# Side-chain swaps in a minibinder against a GntR family regulator

The target is a GntR family transcriptional regulator from Paracoccaceae.

Target sequence: MPPENDPETGPETGTDSTANPAQGADVYTRLRAAILTLDLLPGERLSERALEGMLGASRTPIREAVLRLETEGLIQRKGRVMRVTSLELAEILEAFEYREHIEAAVAQLACQHATKADITRLQKILDAGRQGADAAAWFEIGSDFHILLAELSRNRFLVRAVTDILTRIERARWIMCSLPSARDEAHDEHSQILRLIELNRPEQAAEALKEHGRGLRDILAESLSQRSRAGLRARGVDIIDRA

Starting binder: MKKKKSQRKLLEEAYDFLEDMAEKFNEDDDDDDDDEDREEEQREARKKYRKLKKLLEKEEKKE

Every structure and ranking here is a computer prediction, not a laboratory measurement.

## R8Q/E19D/R46I

R8Q/E19D/R46I ranks far lower than the starting design. Originally, binder R8 hydrogen-bonds to the backbone of target D218, while binder E19 and R46 form salt bridges with target R227 and E44, respectively. The candidate cannot be placed reliably on the target. Shortening these long, charged side chains may break those links, but their effects cannot be separated.

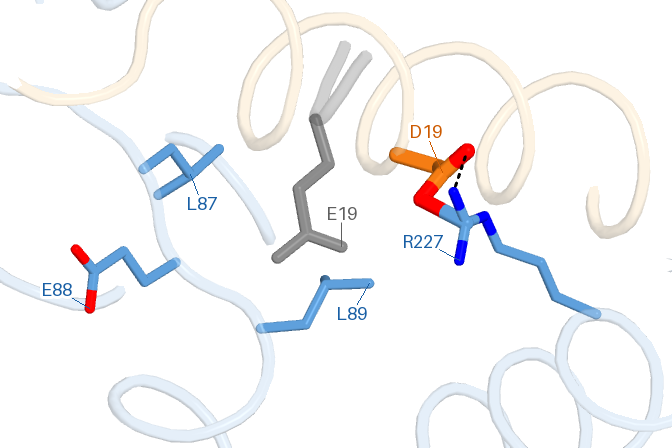
E19D near target L89 and R227, with the old side chain gray, the new one orange and target residues blue. Here and below, any dashes link polar atoms that lie close in one sampled model; a bond that most other predictions lack is treated as absent in the text.

## E12D/D28N/D29S

With E12D/D28N/D29S, the ranking is essentially unchanged, so the starting design stays. Binder position 12 trades target E222 and Q226 for a hydrogen bond to S223. In the binder's loop, position 28 still only grazes target R83, and position 29 loses its salt bridge to it, which suggests that bridge is dispensable.

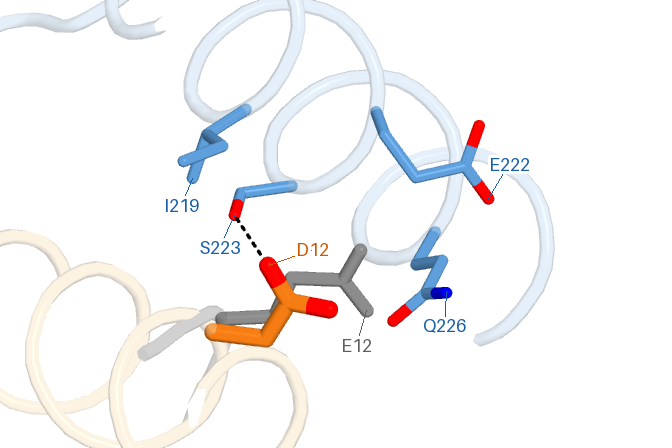
E12D beside target E222, S223 and Q226.

## L11S/L18N/R38Y

L11S/L18N/R38Y falls far below the start. In the binder's first helix, L11 originally rests against target I175, M176, L179 and I219, and L18 against target L87 and I175. No dependable binding arrangement emerges after the swaps. Polar side chains probably suit this oily surface poorly, outweighing any relief from removing binder R38's positive charge near target R45 and R83.

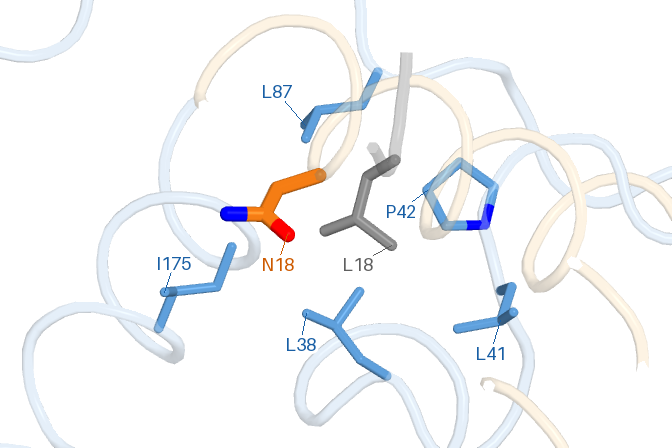
L18N overlaid on the earlier design's pose, near target L87 and I175.

## A22S

A22S ranks higher and becomes the best design so far. Like alanine, serine fits against target P42 and S86, but it adds hydrogen bonds to S86 and the backbone of target L87. A hydroxyl that finds partners while adding little bulk likely explains the gain, even though binder L18 loses some packing.

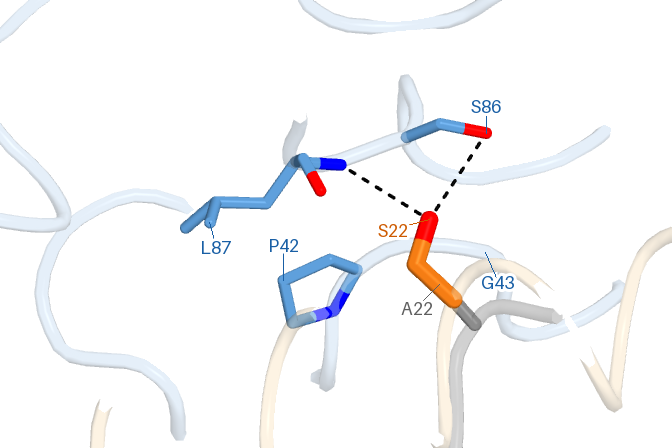
A22S among target P42, S86 and L87.

## Y49G

Y49G ranks far lower than the A22S design. From the binder's second helix, tyrosine lies against target L38, L41 and I175, joining distant stretches of the target's sequence. Glycine makes no lasting contact. It probably leaves this hydrophobic patch uncovered, and its flexibility may also weaken the helix.

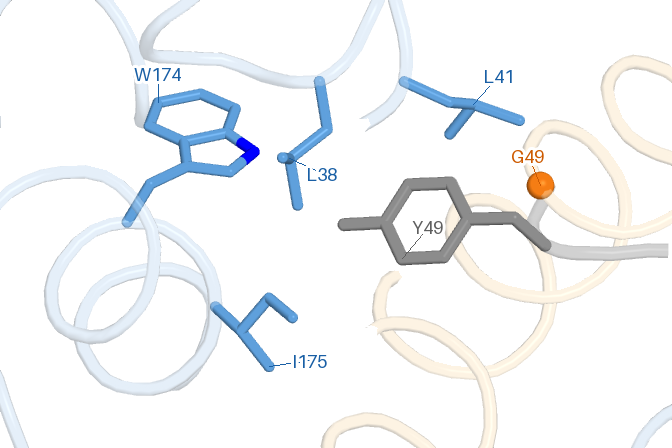
Y49G facing target L38, L41 and I175.

## M1N/K9L/Y49Q

M1N/K9L/Y49Q also lands far lower. Binder positions 1 and 9 have no stable target contact before or after, which points to position 49 without isolating it. Glutamine keeps target L41 but misses L38 and I175, suggesting that a slim, polar side chain cannot replace a broad ring.

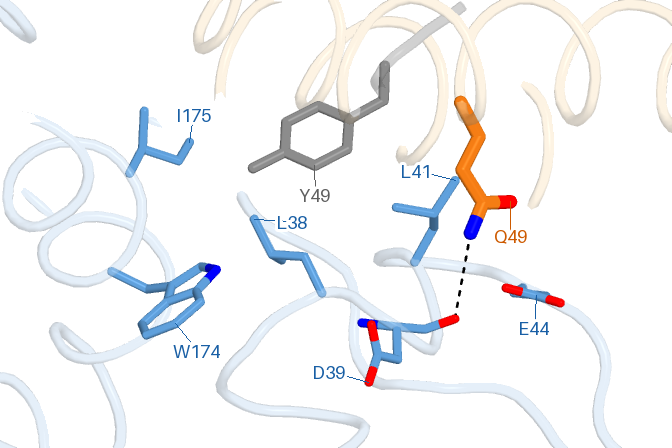
Y49Q near target L38, L41 and I175.

## R8L

R8L ranks lower than the best design so far. Leucine touches target I219 just as arginine does, so the local contacts do not explain the drop. Elsewhere, binder E12 and D16 lose backbone hydrogen bonds to target S223 and R227, while binder L11 and L18 gain packing, perhaps reflecting a shift of the first helix.

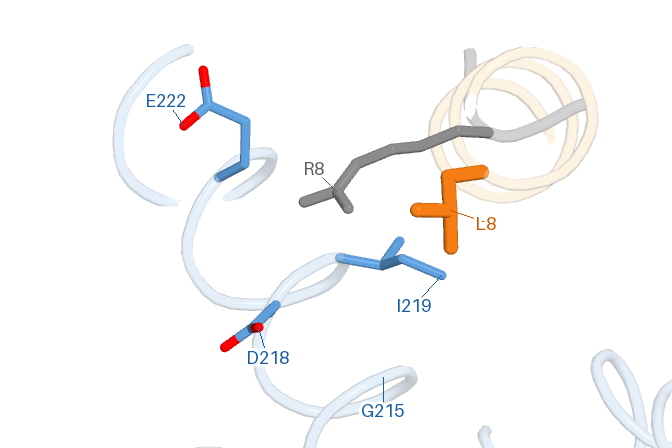
R8L beside target D218, I219 and E222.

## E23D/N26M/D30E

The ranking rises with E23D/N26M/D30E, and these swaps join A22S in the best design so far. Binder D23 keeps the salt bridge to target R227. Binder M26 exchanges a hydrogen bond to target S86 for packing across G43, R83 and S86, and E30 in the binder's loop reaches target V81.

Binder S22 also leaves target S86 and settles against L87. Methionine's wider coverage plausibly helps, though the credit belongs to the group.

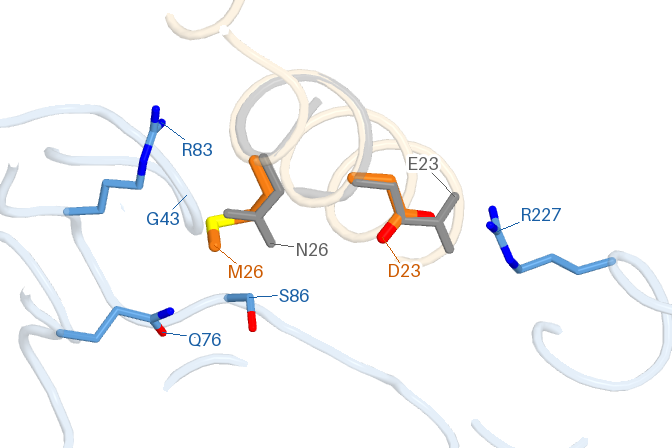
N26M and E23D with target G43, R83, S86 and R227.

## F25N/E39Q/L56M

F25N/E39Q/L56M ranks far lower than that new design. Binder F25 covers target G43 and E44; asparagine gives up E44 while adding a hydrogen bond to the backbone of target P42. Binder Q39 loses the salt bridge to target R49, and binder M56 gains contact with target I175. The new contacts apparently cannot offset losing the ring, the charge or both.

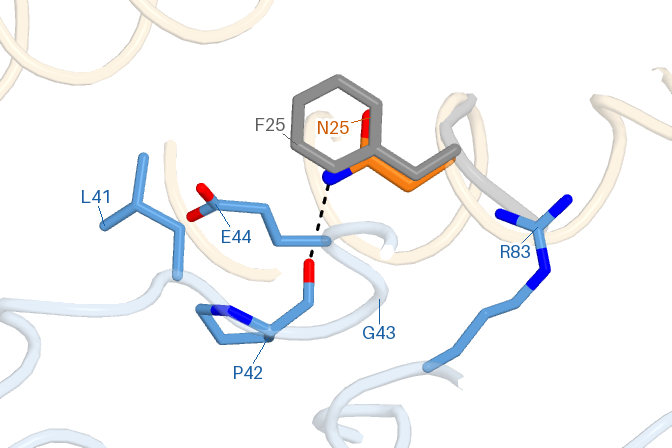
F25N against target P42, G43, E44 and R83.

## S22W/Q42R/E57Q

A steep drop in rank follows S22W/Q42R/E57Q. Beforehand, binder S22 nestles against target P42 and L87, binder Q42 hydrogen-bonds to the backbone of target R45, and binder E57 only brushes the target. The candidate's placement is too uncertain to read contacts from. Tryptophan may be too large for a site that accepts alanine and serine, and the new arginine may repel target R45.

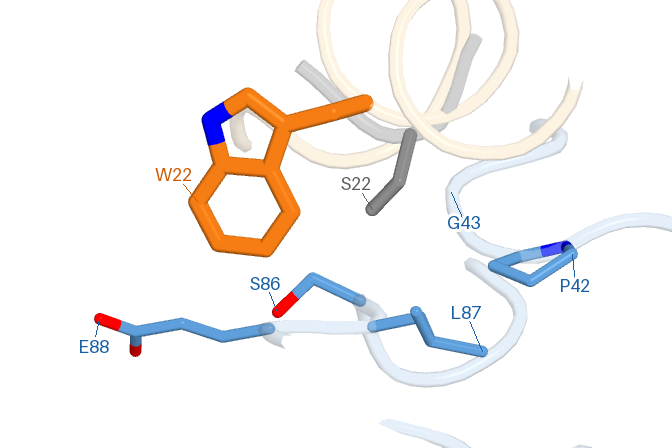
S22W superimposed on the earlier design's pose, beside target P42, S86 and L87.

## E60Y

On its own, E60Y ranks lower. Near the end of the binder's second helix, glutamate touches target L179 and P180 and hydrogen-bonds to both the backbone and side chain of target S181. Tyrosine retains only P180, and binder Y49 loses target I175. A carboxylate able to accept those hydrogen bonds seems more useful here than a ring.

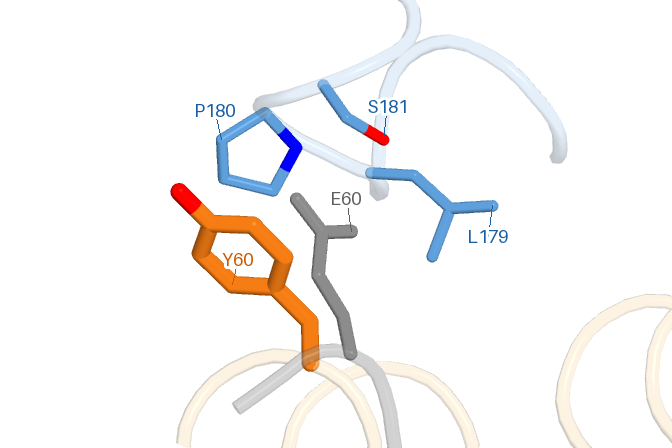
E60Y next to target L179, P180 and S181.

## D32E/E39D/K53R

D32E/E39D/K53R comes out lower than the best design so far. Binder E32 gains contacts with target R45 and R80, and binder R53 leans on target W174, which lysine only skims. Binder D39, however, loses the salt bridge to target R49. Aspartate's shorter reach could be the cost, although this candidate does not isolate it.

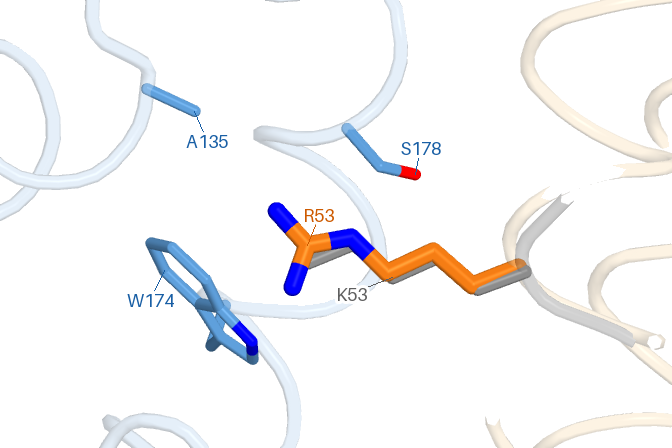
K53R near target W174 and S178.

## D16Q/L18W/E60T

D16Q/L18W/E60T ranks far lower. Before the swaps, binder D16 pairs with target R227, binder L18 sits against target L38 and I175, and binder E60 bonds to target S181. The prediction offers no trustworthy complex afterward. A lost charge, crowding by tryptophan and threonine's short reach are all possible causes.

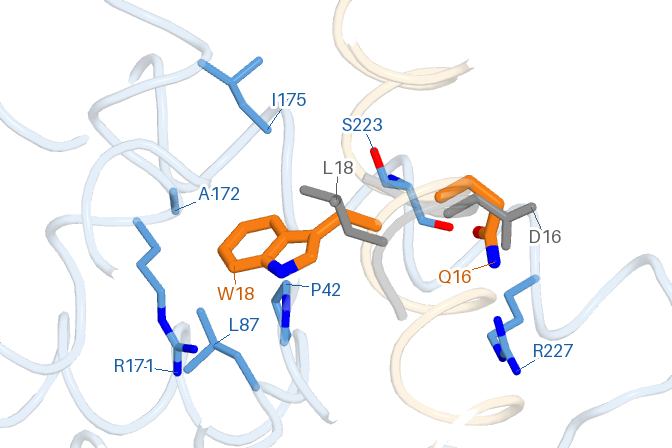
L18W and D16Q with target P42, L87, I175 and R227.

## F25E/E39F/E60D

The ranking is much lower for F25E/E39F/E60D too. Binder E25 keeps target G43 but loses E44 and R83, and its charge may be unwelcome near the acidic E44. Binder F39 forfeits the bridge to target R49. Binder D60 still hydrogen-bonds to target S181, though no longer to its backbone. Any of these losses could contribute.

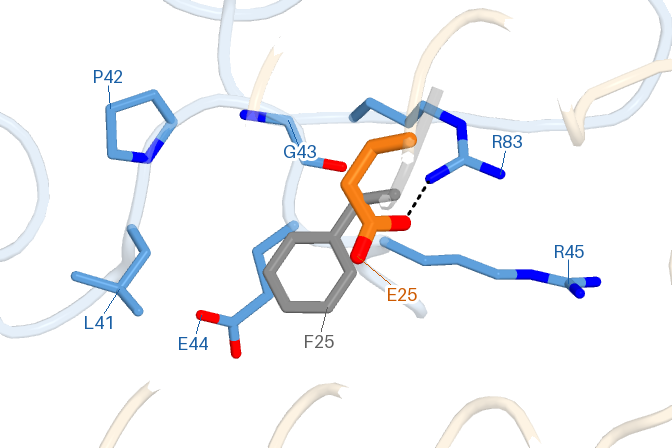
F25E beside target G43, E44 and R83.

## E12I/Y15F/Y49F

E12I/Y15F/Y49F ranks higher and is carried forward. Binder I12 lies against target E222 and S223, giving up glutamate's hydrogen bonds but removing a negative charge beside E222. That target residue now forms a salt bridge with binder R8.

Binder F15 loses tyrosine's hydrogen bond to the backbone of target A172, yet stays packed among A172, I175, L216, I219 and L220. Binder F49 keeps target L38, L41 and I175. The rings thus appear to matter more than their hydroxyls. Relief of charge repulsion may explain the gain, but none of these swaps is tested alone.

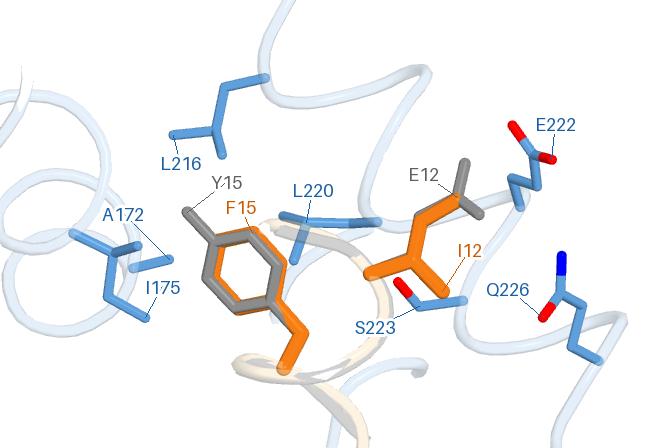
Y15F and E12I with target A172, I175, L216, L220, E222 and S223.

## The resulting design

The best design overall carries E12I/Y15F/A22S/E23D/N26M/D30E/Y49F. It ranks far higher than the start, and its interface is predicted with confidence.

Final sequence: MKKKKSQRKLLIEAFDFLEDMSDKFMEDDEDDDDDEDREEEQREARKKFRKLKKLLEKEEKKE

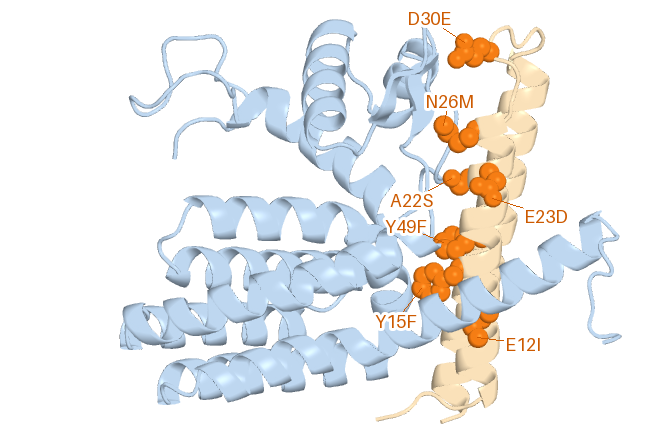
The whole final complex, with the target pale blue, the binder pale orange and side chains that differ from the start as orange spheres.

## What this target wants from a binder

The predictions favor a hydrophobic center. Binder L11 and F15 cover the target surface around M176 and I219, while binder L18 and F49 meet target L38. The evidence for an aromatic ring is clearest at binder position 49. Along the target's G43 and S86 loops, the favored binder has a small hydrogen-bonding serine at 22 and, on evidence from grouped swaps, phenylalanine at 25 and methionine at 26.

Around that center, the predictions favor complementary polar groups: acids at binder 16, 19 and 23 for target R227, arginine at binder 46 for target E44, and glutamate at binder 60 for target S181. Near target E222, they favor binder R8 with an uncharged residue at 12.

They disfavor removing the ring at binder 49, leucine at 8 and tyrosine at 60. Less certainly, they also argue against polar replacements at binder 11, 18 and 25, tryptophan at 18 or 22, and replacing E39, although its salt bridge is not among the final contacts.